# Editing a nanobody against an anti-sigma factor antagonist

The target is an anti-sigma factor antagonist from Bacteroidales, possibly a single domain of the full protein. The site is a mostly helical surface that mixes hydrophobic and polar side chains, and the binder is a 122-residue nanobody. Every structure and binding effect here is computed rather than measured.

Target sequence: MNVTIKEQDGNMVAFLAGSLDTAAAAETEKAMSPLNDVKGKDIIIDCTDLEYISSAGLRIFLGILQNAQTKGGHVYIKGINDKVRAIFAITGFSNIFQFK

Starting nanobody: QVQLVESGGGSAQPGGSLRLSCAVSGSTSSIAMVGWFRQAPGKQRELVAQINRKGSIPNYADSVKGRFTISRDNGWNTVYLQSNSLKPEDSAVYYCNVIDPDDEDDGIYNYWGQGTQVTVSS

Here is the predicted structure of the unmutated complex.
């Protein structure tokens, strides 16, 4: 599980690659923690290379969304594959997150 | 576990008002977000209003800003949606939503009520 964070076009973009399972969650949360300091910019979580997400991974995404909202920012999820999309649908989180 | 029961739906004339209530039963101490969503026939469920426990200002869909107000009691046992200046396009099933990260198992739960119908006549 790998996380790369870049600023693109005034947005903060986190590129996720691999499987965000329960075992990877603690390291992934630490690697994504710079997103919690973002002010006045939108956050894009680019999941193009994300193969899987667990409930612990969804909890990380929720924390980012909660934090961004307190600072007036939006969070968008991009590039989810069919397996990850099904996980969002089954858990009911498709309606909670915004997708690009 | 959390259970949600919506009430207060019904029929209204354009320009009228309805107050929706959501009774939240179970443990509320770890609730992260509460909100109201709606779904019109043939459309996707959409956000109406949401309270984030970390924030002080609720989030509203642009289509309801200035007309709808979300609130909750101090214990998070009841969530309200005051729906004023109603329009026919506000007609939908309204769902209460609670998001609760469970502190005991590092998981996350997304609870939905069964919904309450709001119908605004033309």

Numbering runs sequentially along each chain, without an antibody scheme. Target residues are always labelled as such, and all others belong to the nanobody. Each round edits the reference, the best design so far, and is compared with it.

## Round 1: D103S

Q: What happens when D103S removes a negative charge from CDR3?

A: The edit is predicted to weaken binding. D103 forms a salt bridge with target R59, which the short, neutral serine hardly reaches. D102, G107 and I108 also lose their hold on that arginine, suggesting that the charge pair organizes the surrounding loop. D103 stays.

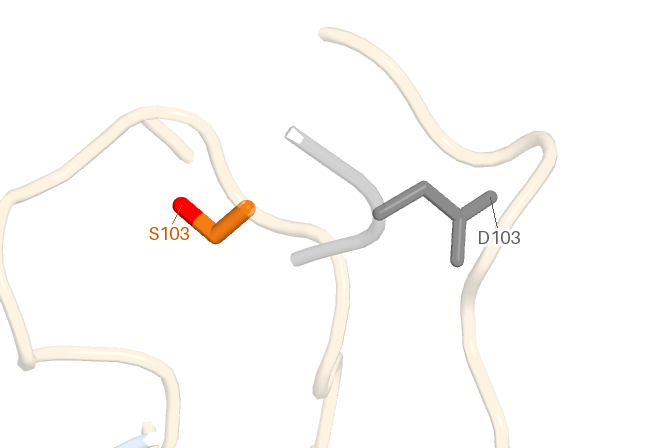
D103S with the old binder laid onto the new pose, old side chain gray and new orange; target residues, blue in these close-ups, are too distant to be drawn. Throughout, dashed lines are the polar contacts of just the one model drawn; the text follows the consensus of the predictions, so the two can differ.

## Round 2: P101A

Q: How does CDR3 respond to P101A?

A: Predicted binding is essentially unchanged. The proline rests against target R59, while alanine only grazes it, so neither that contact nor the rigid ring seems essential. The reference keeps its proline.

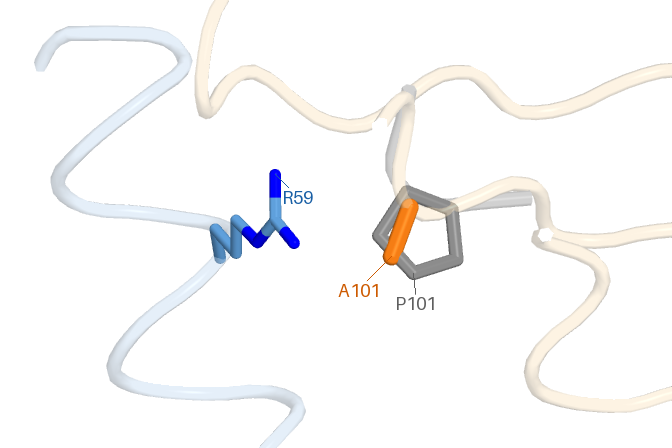
P101A beside target R59.

## Round 3: R53Y+D102P+G107H

Q: What comes of R53Y in CDR2 with D102P+G107H in CDR3?

A: The trio underperforms badly in silico and yields no reliable pose. R53 is peripheral, but D102 and G107 both hydrogen-bond to target R59 through their backbones. Proline and histidine may distort that stretch, though no edit can be blamed individually. None is kept.

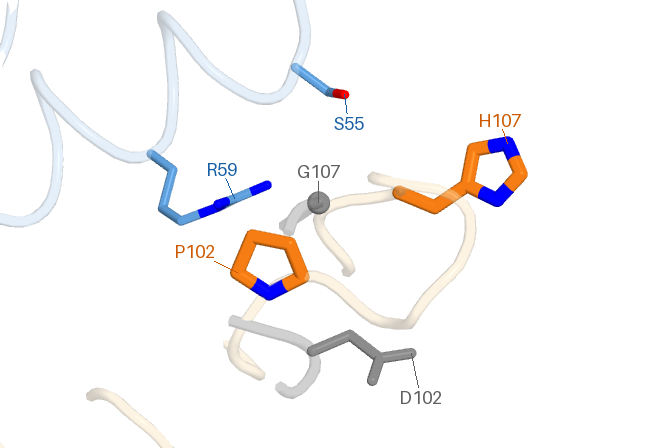
D102P and G107H near target S55 and R59.

## Round 4: Q50R+I99L+N110H

Q: How does Q50R in CDR2 fare alongside I99L+N110H in CDR3?

A: Predicted binding weakens sharply, with no dependable placement of the nanobody. In the reference, Q50 hydrogen-bonds to target Q69, I99 sits against target L62, F93 and I96, and N110 bonds to the backbone of target T91 and G92. Any of these could be disturbed, and the set is dropped.

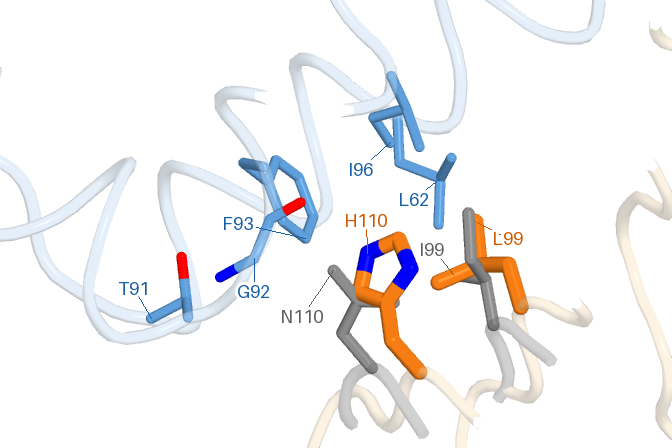
N110H and I99L with target L62, T91, G92, F93 and I96.

## Round 5: P101L

Q: What does P101L do in CDR3?

A: It is predicted to weaken binding greatly, and the pose becomes uncertain. Since alanine is tolerated, losing the proline ring is an unlikely cause. More plausibly, leucine is too large for the space beside target R59. The reference stands.

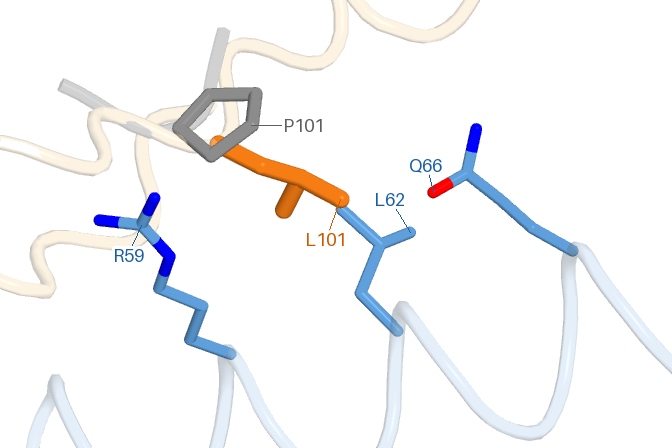
P101L laid onto the earlier pose, near target R59, L62 and Q66.

## Round 6: N52H+K54L+P101G

Q: Where does N52H+K54L in CDR2, plus P101G in CDR3, lead?

A: This variant falls far behind in silico and docks differently. N52 originally hydrogen-bonds to target Q66 and Q69, with K54 lying against target Q66. Now H52 bonds to the backbone of target S55, both H52 and L54 meet target R59, and G101 has no stable partner. These new contacts apparently cannot replace the old arrangement, and the edits are discarded.

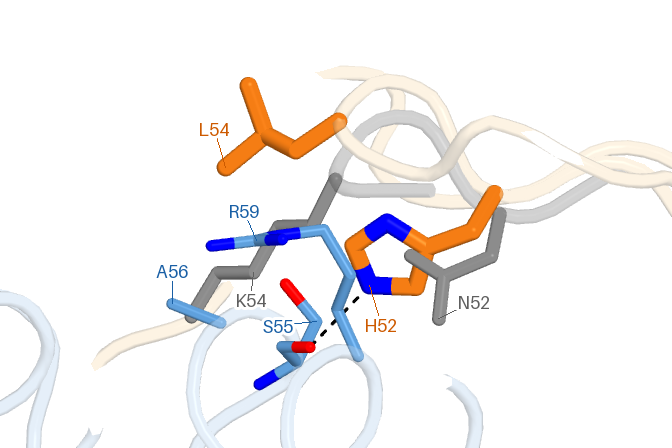
N52H and K54L by target S55, A56 and R59, with the old binder laid onto the new pose.

## Round 7: I108V

Q: What is the effect of trimming a CDR3 side chain with I108V?

A: The edit is predicted to strengthen binding. Valine gives up isoleucine's contact with target L62 but still nestles against target L58, R59 and F93, and its backbone gains a hydrogen bond to target S55. The smaller hydrophobic group may let the loop settle closer. This becomes the reference.

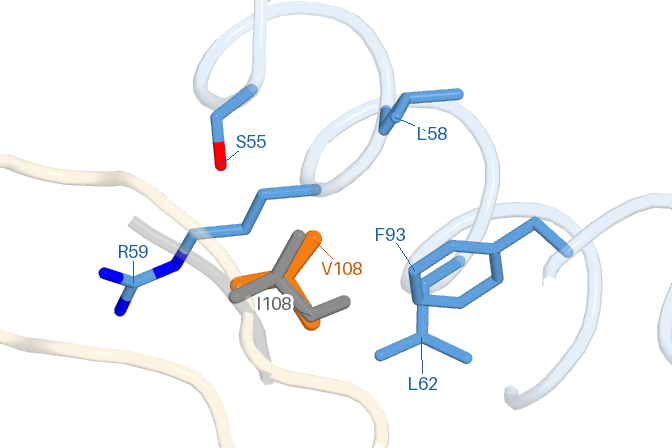
I108V among target S55, L58, R59, L62 and F93.

## Round 8: R53T

Q: How does R53T play out in CDR2?

A: It underperforms in silico. Threonine gains a hydrogen bond to target Q66, which arginine only brushes. However, K54 loses the bond it makes to target N67 in the current reference, and framework W112 leaves target N95. The local gain seems to be outweighed, so R53 remains.

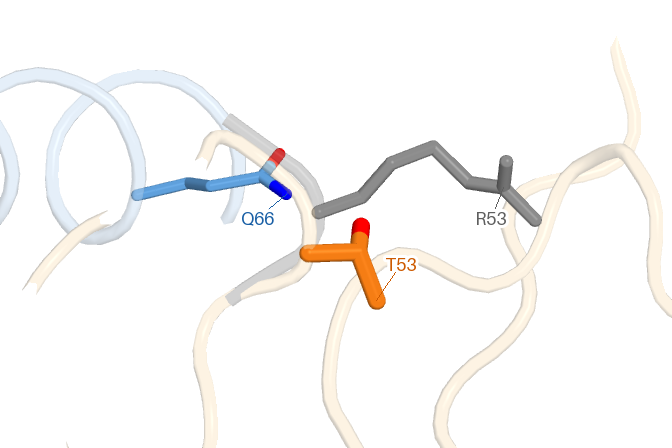
R53T next to target Q66.

## Round 9: G55Q

Q: What follows when G55Q adds a side chain to CDR2?

A: The variant outperforms the reference in silico. Glycine scarcely meets target T70, whereas glutamine lies along target Q69 and T70 and hydrogen-bonds to the backbone of target Q69. A long, neutral polar group appears well suited to this edge of the site. The reference now carries I108V+G55Q.

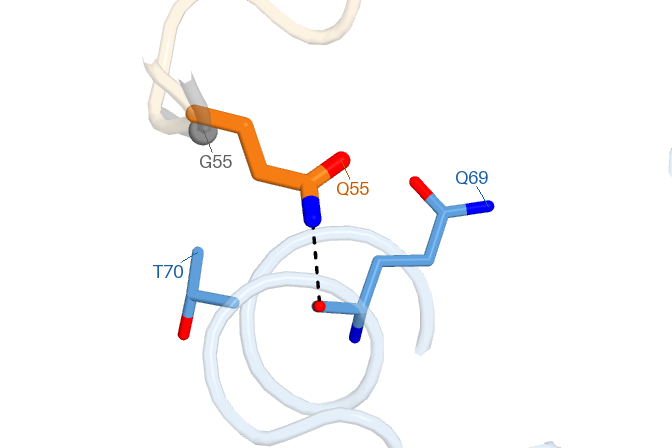
G55Q with target Q69 and T70.

## Round 10: A32L+N52D+N59R

Q: What about A32L in CDR1 with N52D+N59R in CDR2?

A: Together they are predicted to weaken binding substantially. L32 keeps the backbone bond to target Q66, and the nanobody's new R59 reaches target Q69. But D52, lacking asparagine's amide donor, loses the hydrogen bonds to target Q66 and Q69. M33 also slips off target L65, and K54 off target Q66 and N67. N52D is a plausible culprit but is not tested alone. All are dropped.

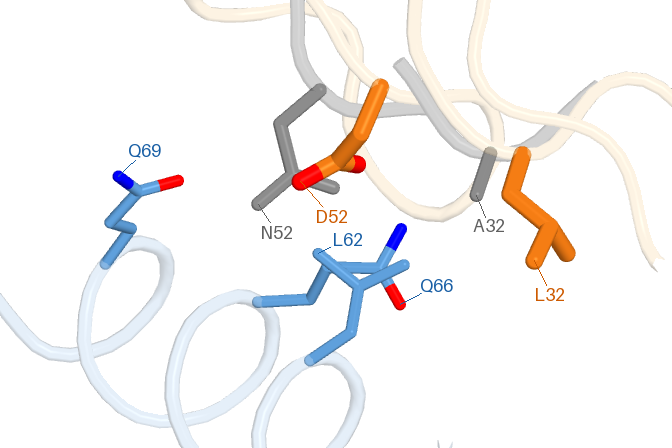
N52D and A32L near target L62, Q66 and Q69.

## Round 11: D106Y

Q: What does an aromatic ring in CDR3, D106Y, bring?

A: A large loss in predicted binding. Both side chains only skim target S55, A56 and R59, so local contacts do not explain it. Farther away, M33 parts from target L65 and K54 from target Q66 and N67, hinting at a shift in how the nanobody sits. The edit is not kept.

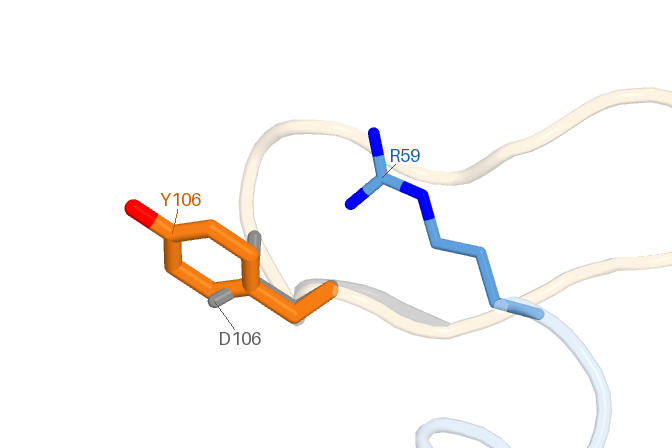
D106Y near target R59.

## Round 12: P101A+G107S+N110G

Q: How does CDR3 handle P101A+G107S+N110G?

A: The design underperforms heavily in silico, with no trustworthy pose. P101A was neutral earlier, which points toward the other edits. Serine may constrain the turn by target R59, and glycine removes the side chain that meets target T91, G92 and F93. The reference is unchanged.

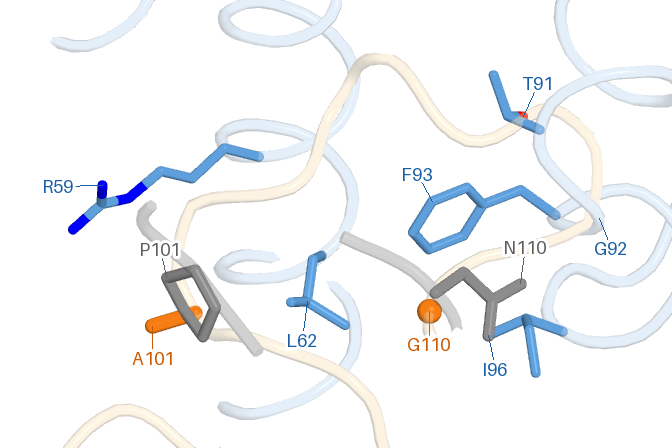
N110G and P101A laid onto the earlier pose, with target R59, L62, T91, G92, F93 and I96.

## Round 13: N110D

Q: What happens with N110D alone in CDR3?

A: Binding is predicted to weaken drastically, and no clear pose emerges. Asparagine can donate hydrogen bonds to the backbone carbonyls of target T91 and G92. Aspartate has nearly the same shape but would face those oxygens with a negative charge and no donor, a likely mismatch. N110 stays.

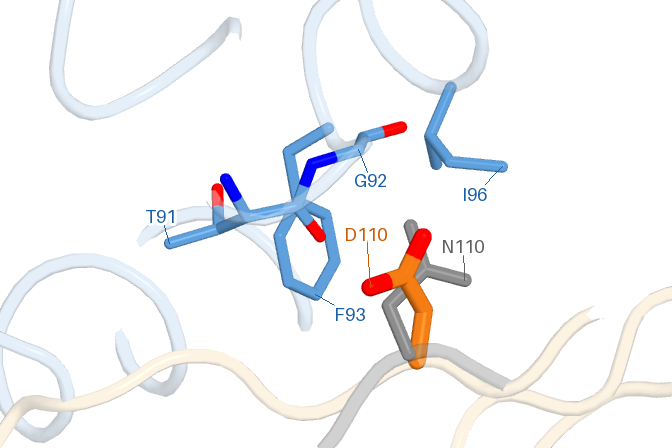
N110D laid onto the earlier pose, by target T91, G92, F93 and I96.

## Round 14: M33R+N52I+N59W

Q: How does M33R in CDR1 combine with N52I+N59W in CDR2?

A: The result is far poorer in silico, without a settled pose. M33R brings charge to a position facing target L62 and L65, N52I removes the amide that bonds to target Q66 and Q69, and N59W adds bulk at the rim. Their effects cannot be separated, and none carries forward.

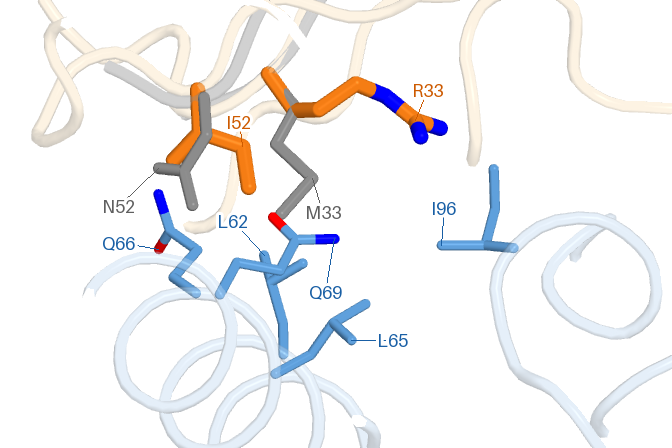
M33R and N52I laid onto the earlier pose, with target L62, L65, Q66, Q69 and I96.

## Round 15: D106A+G107D+N110D

Q: What does moving CDR3's charges with D106A+G107D+N110D do?

A: It is predicted to weaken binding severely, leaving the docking unresolved. N110D does this by itself, so we learn little about the other edits, which sit near target R59. The set is discarded.

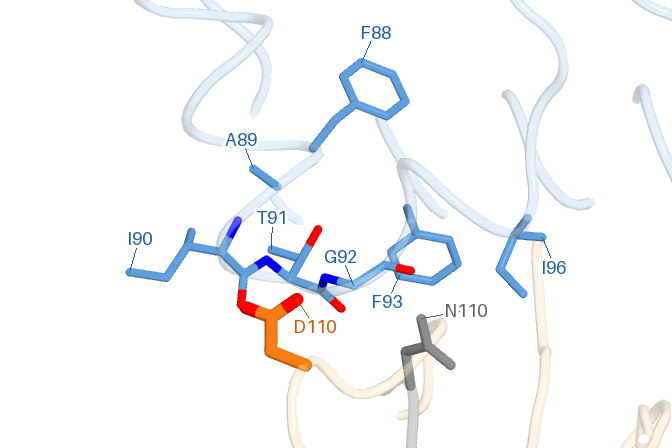
N110D laid onto the earlier pose, beside target residues F88 through F93 and I96.

## Round 16: M33W

Q: How does enlarging a CDR1 side chain with M33W turn out?

A: It underperforms the reference in silico. Tryptophan retains methionine's contacts with target L62, L65 and Q66 and adds a hydrogen bond to target Q69. Yet P101 and D102 lose target R59, and V108 loses its bond to target S55. The rigid ring may prop CDR3 away from the surface. M33 is retained.

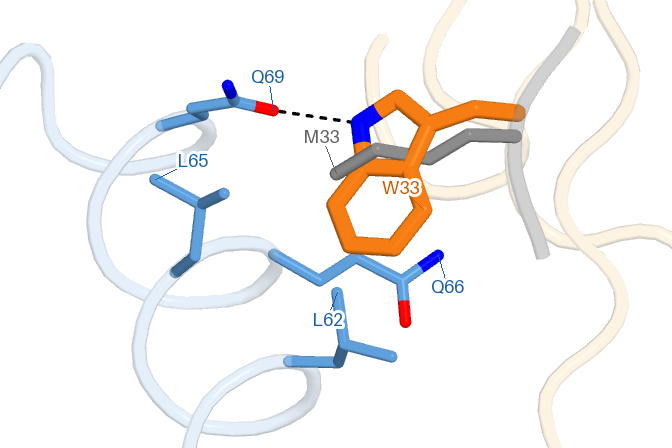
M33W against target L62, L65, Q66 and Q69.

## Round 17: N110I

Q: And a hydrophobic swap in CDR3, N110I?

A: Predicted binding drops steeply, and the pose is again unreliable. Isoleucine might suit target F93, but its side chain cannot bond to the backbone of target T91 and G92. As with aspartate, the missing donor is the likely problem. The reference holds.

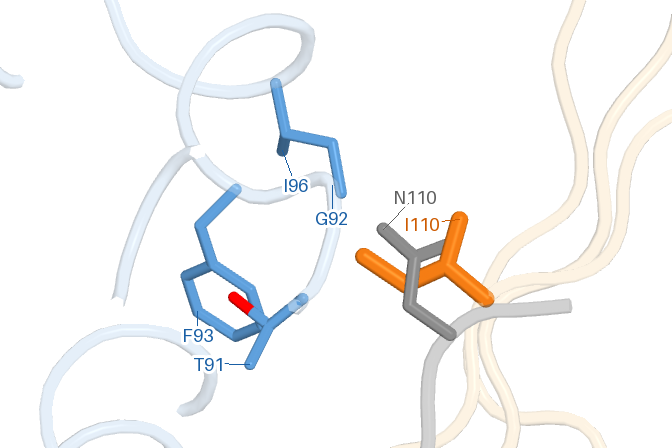
N110I near target T91, G92, F93 and I96.

## Round 18: K54R+P101T+D106R

Q: What results from K54R in CDR2 with P101T+D106R in CDR3?

A: The combination is predicted to strengthen binding. R54 still lies against target Q66 but trades lysine's bond to target N67 for one to the backbone of target G63. The compact T101 preserves contact with target R59, while R106 only brushes target E29, A56 and R59. No edit can take sole credit, and all three join the reference.

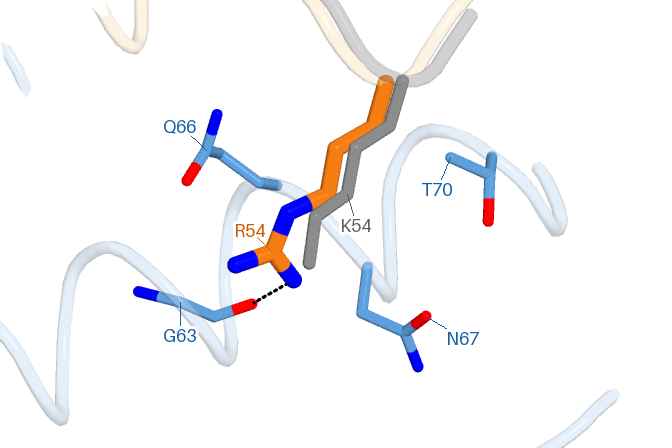
K54R among target G63, Q66, N67 and T70.

## The final design

The best design carries K54R+G55Q+P101T+D106R+I108V. It far outperforms the start in silico, with a confidently predicted interface.

Final nanobody: QVQLVESGGGSAQPGGSLRLSCAVSGSTSSIAMVGWFRQAPGKQRELVAQINRRQSIPNYADSVKGRFTISRDNGWNTVYLQSNSLKPEDSAVYYCNVIDTDDEDRGVYNYWGQGTQVTVSS

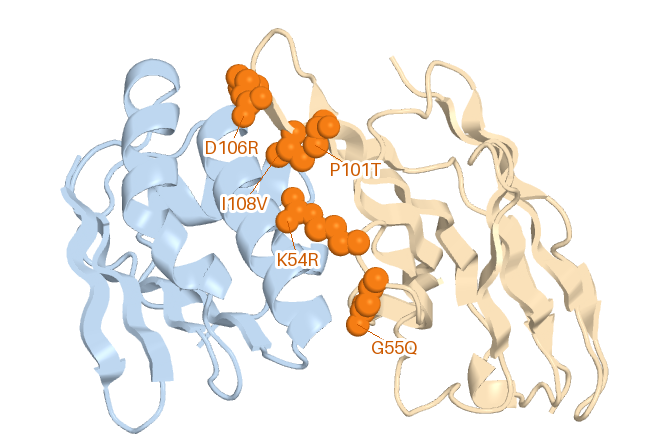
The final complex, target pale blue and nanobody pale orange, with side chains that differ from the start as orange spheres.

## What this target wants

The predictions favor moderately sized hydrophobic side chains over target L58, L62, L65, F93 and I96: M33, I99 and V108, supported by framework F37 and W112 near target N95.

Around that core, they favor precise polar partners. Target R59 pairs with an acid at nanobody position 103 and the backbone at 102, and the target backbone at T91 and G92 suits asparagine at 110. Along target G63, Q66, Q69 and T70, the preferred design presents the backbone of A32, the amides of N52 and Q55, and a long basic side chain at 54.

The predictions argue against losing the charge at 103, replacing N110, or placing leucine at 101, tryptophan at 33 or tyrosine at 106. They also disfavor edits that gain a local hydrogen bond while loosening contacts elsewhere, as R53T and M33W do.